Researcher: A tyrosine, set in a strand beside an isoleucine, marks this site on dTDP-4-dehydrorhamnose 3,5-epimerase. The target sequence is: MPFKVFKRLEIPDVILIEPVVFPDERGLFKEIYKRTDFLANGVPYDFVQANVSVSRRGVVRGLHYQLRPSEQGKLVTVLRGRIVDVAVDIRRRSPWFGKYVAVELSEDNHRLLWIPPGFAHGFQALEDDTLVLYLVTKEYNPKYERCIRWNDPEIGIPWPIKDAIVSKKDEKCSPLREAETNFEYS

The starting minibinder is: MKRRGATLKGVTLQSVMVFHRPKYILILFDSIQNKYVVFIFDKKTKEIEVLELSKEEYEKRKNELLQ

Computed backbone of the complex, before any changes:
Amino acid sequence: MPFKVFKRLEIPDVILIEPVVFPDERGLFKEIYKRTDFLANGVPYDFVQANVSVSRRGVVRGLHYQLRPSEQGKLVTVLRGRIVDVAVDIRRRSPWFGKYVAVELSEDNHRLLWIPPGFAHGFQALEDDTLVLYLVTKEYNPKYERCIRWNDPEIGIPWPIKDAIVSKKDEKCSPLREAETNFEYS
Amino acid sequence: MKRRGATLKGVTLQSVMVFHRPKYILILFDSIQNKYVVFIFDKKTKEIEVLELSKEEYEKRKNELLQ
Repeated sequence: MPFKVFKRLEIPDVILIEPVVFPDERGLFKEIYKRTDFLANGVPYDFVQANVSVSRRGVVRGLHYQLRPSEQGKLVTVLRGRIVDVAVDIRRRSPWFGKYVAVELSEDNHRLLWIPPGFAHGFQALEDDTLVLYLVTKEYNPKYERCIRWNDPEIGIPWPIKDAIVSKKDEKCSPLREAETNFEYS
Repeated sequence: MKRRGATLKGVTLQSVMVFHRPKYILILFDSIQNKYVVFIFDKKTKEIEVLELSKEEYEKRKNELLQ
């Protein structure tokens, strides 16, 4: 029983996950993924690449996705610090197209967020030295990598830190209305 | 500050997180390549070390790593 919560959010394809945590005098132990539990709770995917990033407070990374046939589901968690983690629905004809889910993930709440294929992903680091782990269902493929402008007013993500620090690449991403997507809602 | 991550391929995960002063350790098992990937995050230096270990190498080092 390594997980105590699998909760579908307001866009029900996005799942909030909370592990069981075992503290001791040296720190803690937790499992952040177990295949059988994830299969049973609406995440029927295998992960093929693990990425880590370190960001200082205020950094926004996103909104990123990969097109079919290199589409990625992502399991996101915070090992140190705190983020607001965001998933934007980019599936054509979705009832939630252009809508988002935003969740705080932190070292303290141990939450994970499952973001399935068909969503653009971004986050803002709320603390210095924020360490984010994310597992992906398909490998990074620069040919299929796409992005959407992090501060698109039509999406309206309320990033908590207004003086965001954003890469030049992410600053130049197109708004959603001009973005390429080959995802279909079904 | 550091803005990049480290990657690995072909993972069927079994994750263990052990807090050490001054390090965090994340252990992943890649069942396709039959290897362990170990992320070591030094809290003082803010450095990330990534080790790719055979199963044999991991078994020899696991007590050291989890200290």

Modeller: Every structure and binding effect here is predicted, not measured. That tyrosine is target Y33, which meets binder L13. Each candidate makes replacements in the incumbent, the best binder so far.

Researcher: Should I expect G10→N to leave binding intact, or change it?

Modeller: Change it, much for the better, the prediction says. This binder loop position keeps its backbone pairing with target V48 and adds a backbone hydrogen bond to target E139. Its neighbours settle against target D46, V48 and Q49, though binder F41 loses some contact. Asparagine, less flexible than glycine, may steady the loop. This becomes the incumbent.

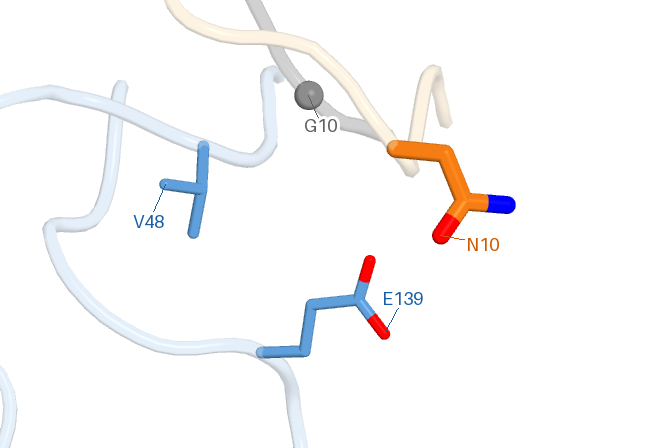
G10→N beside target V48 and E139, with the old side chain gray, the new one orange and target residues blue. In every panel, a dashed line is a polar contact in that particular model; some don't hold up in repeat predictions, and the text doesn't count them.

Researcher: Should I prioritize K9→S with V11→Y?

Modeller: No; predicted binding falls sharply. Binder K9 lay against target Q49 and E139, while serine only hydrogen-bonds to E139. Tyrosine merely grazes target V48, and the loop's backbone pairing there disappears. The ring may be too bulky, but either replacement could be responsible.

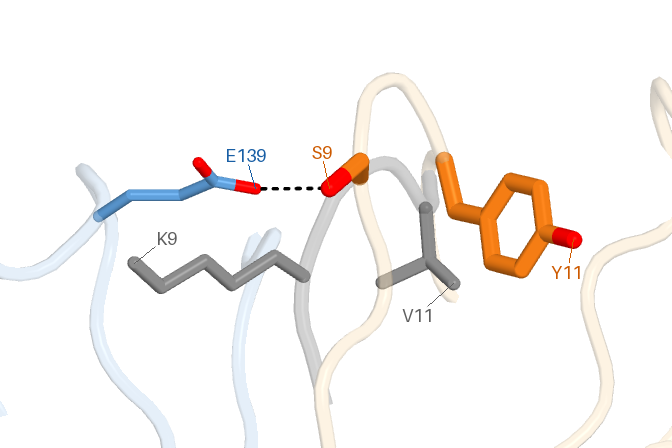
K9→S and V11→Y near target E139, with the old binder laid onto the new pose.

Researcher: Help me understand how Q14→E with V16→Y affects recognition.

Modeller: Predicted recognition suffers badly. In the binder's second strand, Q14 paired with the backbone of target R35, and V16 with I32 and Y33. The candidate has no reliable placement, so new contacts cannot explain the result.

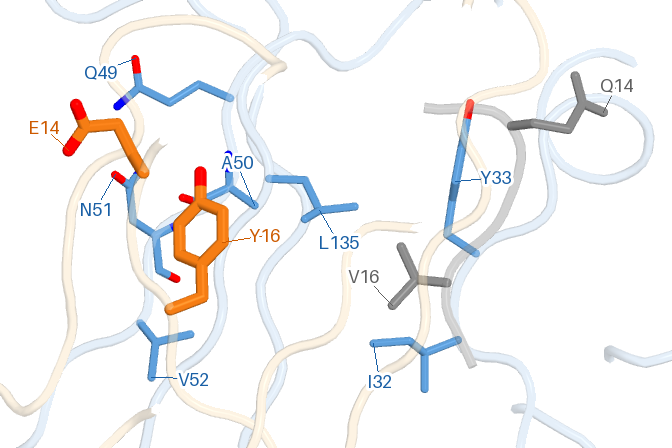
V16→Y and Q14→E laid onto the earlier pose, near target I32, Y33, V52 and L135.

Researcher: True or false: A6→M with Q67→W strengthens binding.

Modeller: False; modelled binding gets much weaker. Position 6, in the binder's first strand, still pairs with target V52, and the terminal tryptophan leans more fully on target R26. Binder V18 and I48 lose contact with target L79 and V52, respectively, but these changes hardly explain so large a drop.

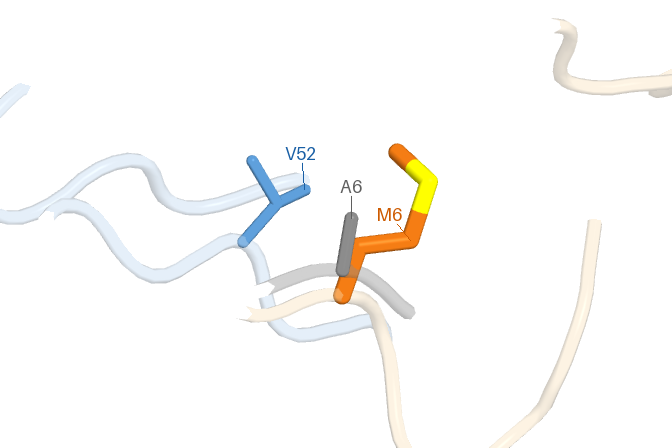
A6→M beside target V52.

Researcher: With V11→T, would the complex be more or less stable?

Modeller: Far less stable, by prediction. The binder shifts: position 11 leaves target V48 for R35, and the first strand loses its bonds to target N51 and V52. Threonine is about valine's size, so its polar hydroxyl probably suits the greasy V48 contact poorly.

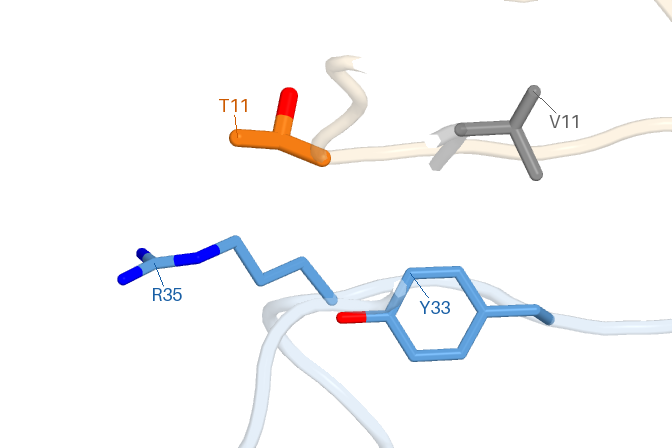
V11→T near target Y33 and R35, with the old binder laid onto the new pose.

Researcher: Would V11→A with F41→M leave binding intact?

Modeller: No, it is predicted to worsen. Alanine preserves the pairing and contact with target V48, but methionine, in the binder's fourth strand, only brushes target L131, where phenylalanine rested. Binder K9 also leaves target E139. Thinner nonpolar coverage at either position could be the cost.

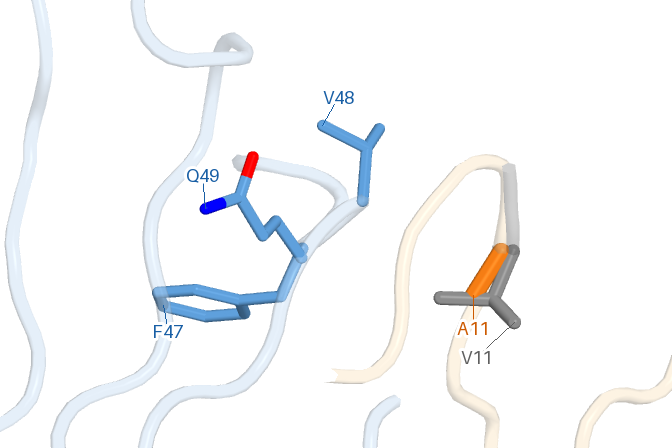
V11→A beside target F47, V48 and Q49.

Researcher: Is V16→T with F19→L worth prioritizing?

Modeller: No; computed binding drops steeply. Threonine holds target I32 but loses Y33, and leucine scarcely reaches target F29, which binder F19 lay against. The first strand also loses its bonds to target N51 and V52. Added polarity and the missing ring are both plausible causes.

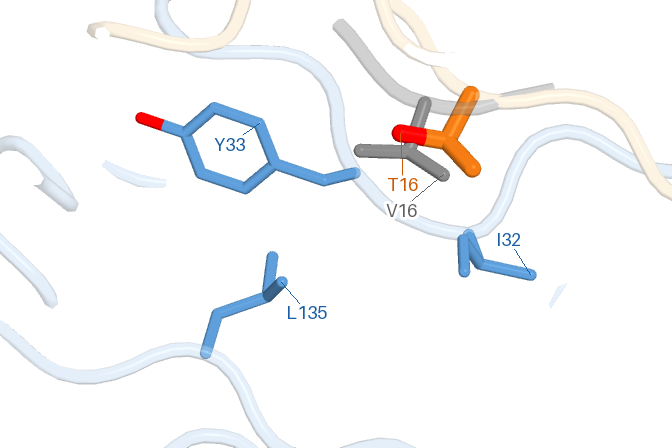
V16→T beside target I32, Y33 and L135.

Researcher: What do R4→F and P22→D do to recognition?

Modeller: It looks essentially the same in the prediction. Both sit in binder loops: position 4 only skims the target around V54, and position 22 has no consistent contact before or after. These side chains seem peripheral, and the incumbent stays.

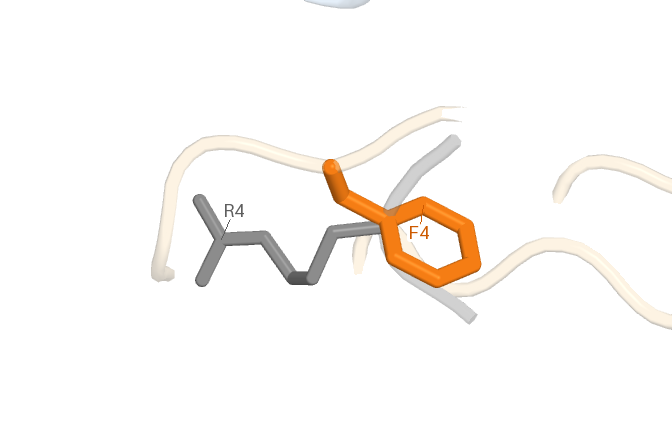
R4→F, with no target residue close enough to be drawn.

Researcher: True or false: V16→L with Y24→Q strengthens binding.

Modeller: False; predicted binding is much weaker. Leucine leaves target I32 and Y33 and hovers near L28 and F29. In the third strand, glutamine hydrogen-bonds to target L79 and R80, replacing tyrosine's packing there and its bond to E107. Binder A6 moves from target V52 to A50, suggesting that the strand pairing has slipped.

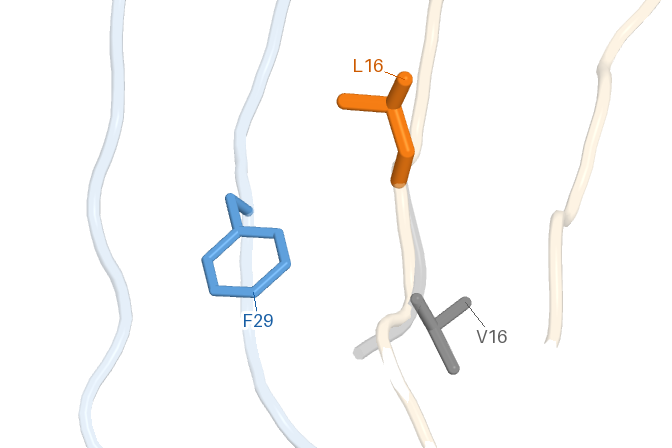
V16→L near target F29, with the old binder laid onto the new pose.

Researcher: Would A6→E with H20→P make the complex more or less stable?

Modeller: Much less stable, as modelled, with no trustworthy pose. Binder A6 and H20 paired with the backbones of target V52 and L28. Proline lacks an amide hydrogen and could disrupt strand pairing, though the new charge may also contribute.

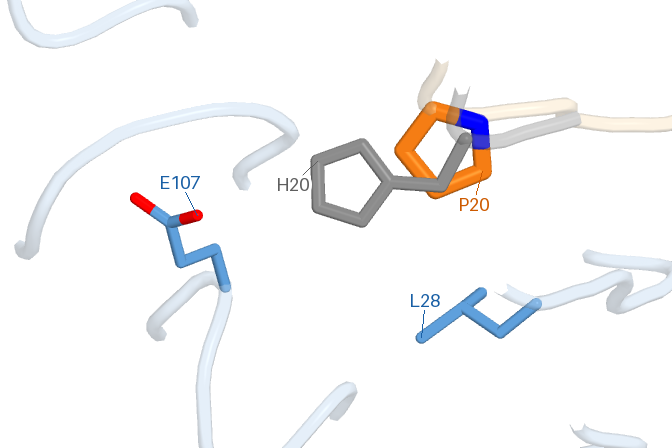
H20→P near target L28 and E107.

Researcher: Should I expect L13→T with V16→N to change binding?

Modeller: Yes, greatly for the worse, by prediction. Binder L13 covered target Y33 and L135 and paired with F47; threonine hardly reaches Y33. Asparagine abandons target I32 and Y33 for F29 as the binder shifts. Polar side chains seem poorly matched to this hydrophobic patch.

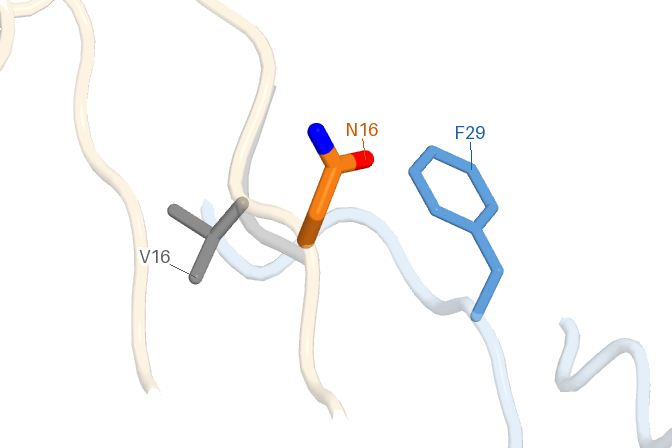
V16→N near target F29, with the old binder laid onto the new pose.

Researcher: Should G5→Y with V16→L be a priority?

Modeller: No; expected binding falls a long way. Tyrosine adds contact with target V52 and S53 beyond what glycine offered. Leucine touches target I32 and L133 but loses the backbone pairing with I32 and Y33. Extra side-chain contact apparently cannot make up for that.

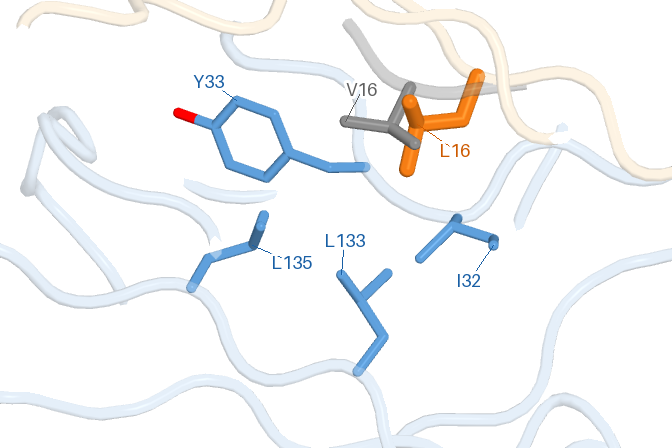
V16→L among target I32, Y33, L133 and L135.

Researcher: How does F41→L affect recognition?

Modeller: Predicted recognition is about unchanged. The side chain trades target L131 for L79, while binder V18 and Y24 lose some contact nearby. A ring seems dispensable here when leucine can reach another nonpolar partner. The incumbent keeps F41.

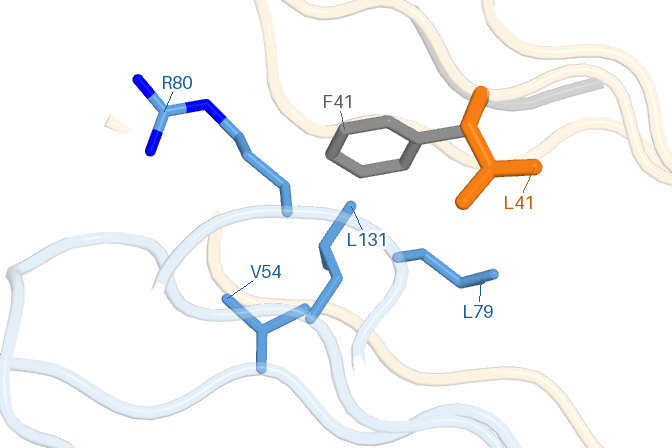
F41→L among target V54, L79, R80 and L131.

Researcher: True or false: R3→K with L26→V strengthens binding.

Modeller: True; predicted binding improves. Neither residue at loop position 3 holds the target steadily. Valine keeps target L79 but gives up L133, and binder R4 approaches the like-charged target R61. Valine generally favours strands, but the contacts don't explain the gain. Both replacements enter the incumbent.

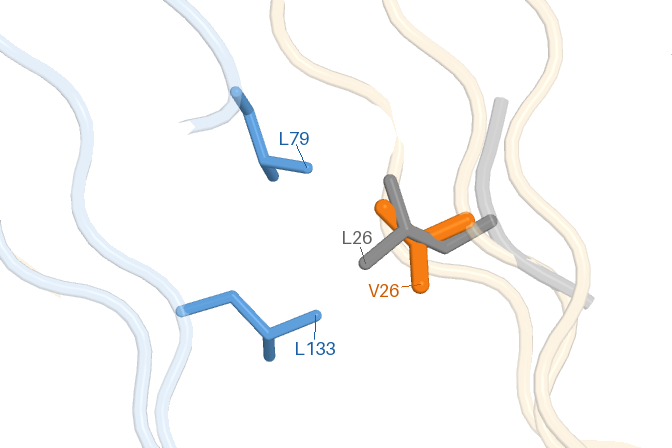
L26→V near target L79 and L133.

Researcher: With A6→M and V16→A, is the complex more or less stable?

Modeller: Less stable, the prediction says. Both positions retain their backbone pairing, but alanine's side chain reaches only target I32, no longer Y33. Binder R4 also loses its pairing with target V54. Alanine may underfill the space, though methionine could share the blame.

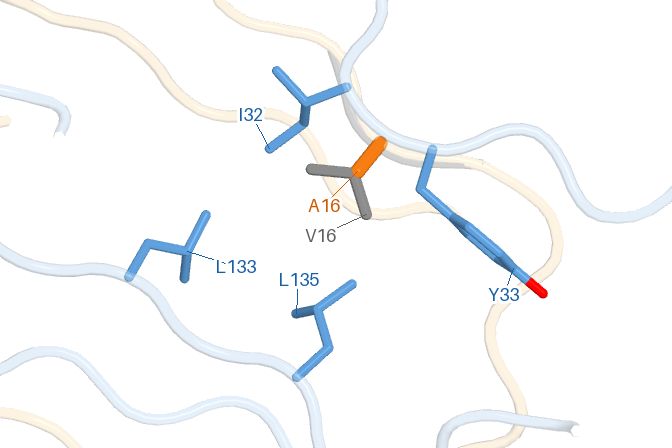
V16→A among target I32, Y33, L133 and L135.

Researcher: Would V16→W with I48→M leave binding intact?

Modeller: No, modelled binding is far worse. Tryptophan leaves target I32 and Y33 for F29, and binder A6 again slides to target A50. Methionine, in the fifth strand, meets target V52 more fully than isoleucine did. The large ring probably cannot fit valine's place, though its effect isn't isolated.

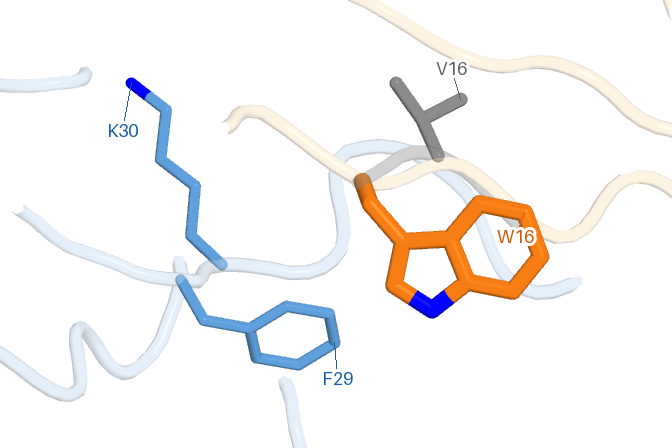
V16→W near target F29 and K30, with the old binder laid onto the new pose.

Researcher: Should I prioritize M17→L with L66→F?

Modeller: Yes; predicted binding rises. Leucine keeps target E31 but releases F29. Phenylalanine, in the binder's helix, takes up that ring in place of a backbone bond to target R26. Binder H20, I25 and I27 also gain contact with target L79. Aromatic packing may help, but the credit can't be divided. Both join the incumbent.

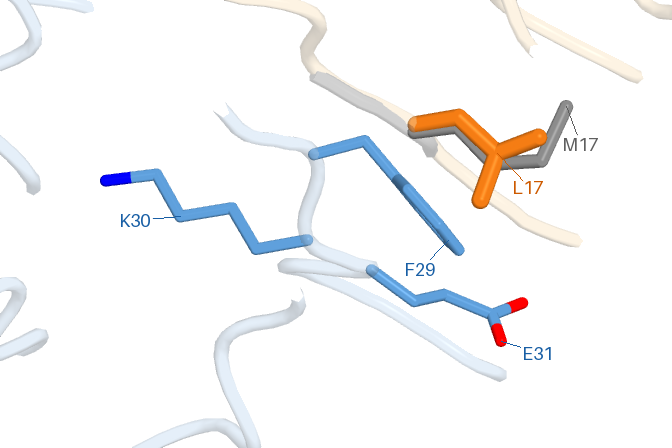
M17→L beside target F29, K30 and E31.

Researcher: What is the effect of Q14→L on recognition?

Modeller: It suffers greatly in the prediction. Position 14 gives up its backbone pairing with target R35, pairs with I32 and Y33, and nestles against I32 and L135. I32 and Y33 are V16's usual partners, so a greasy side chain here may pull the strand out of register.

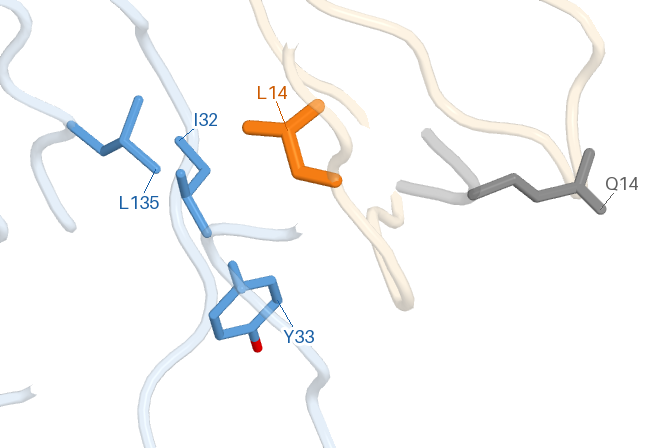
Q14→L near target I32, Y33 and L135, with the old binder laid onto the new pose.

Researcher: Which design comes out best overall?

Modeller: The one carrying G10→N, R3→K, L26→V, M17→L and L66→F. It is predicted to bind far better than the start, with a confidently modelled interface: MKKRGATLKNVTLQSVLVFHRPKYIVILFDSIQNKYVVFIFDKKTKEIEVLELSKEEYEKRKNELFQ

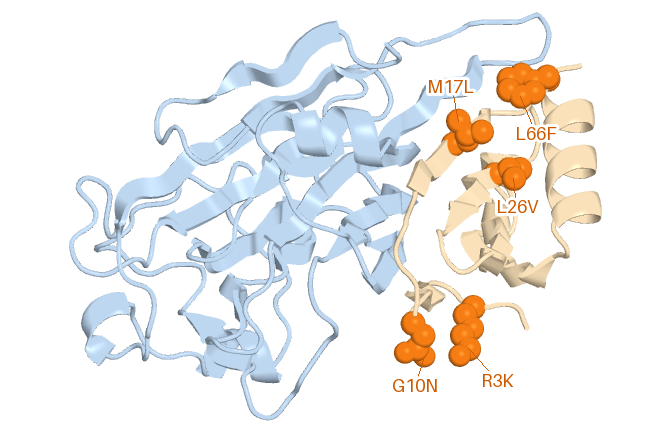
The final complex, with the target pale blue, the binder pale orange and side chains that differ from the start as orange spheres.

Researcher: What does this target want from a binder?

Modeller: The predictions favour backbone pairing along two target stretches, held in register. Binder positions 4, 6 and 8 pair with target V54, V52 and A50, while 14, 16, 18 and 20 follow the target from R35 to L28.

Between those runs, they favour asparagine over glycine at binder position 10, nonpolar valine at 11 against target V48, and leucine at 13 against target Y33 and L135. Glutamine is preferred to leucine at 14. Compact valine appears to suit 16, against target I32 and Y33: every candidate replacing it fared worse, though each carried another change.

The best design also brings binder F19 and F66 to target F29, nonpolar side chains to target L79 and V52, and binder K46 into a salt bridge with target D129. Binder position 41 accepts phenylalanine or leucine, and 4 and 22 appear tolerant.

The predictions argue against threonine at 11 and leucine at 14 and, less directly, against polar residues at 13 or 16, extra bulk at 6, 11 or 16, and proline in a pairing strand.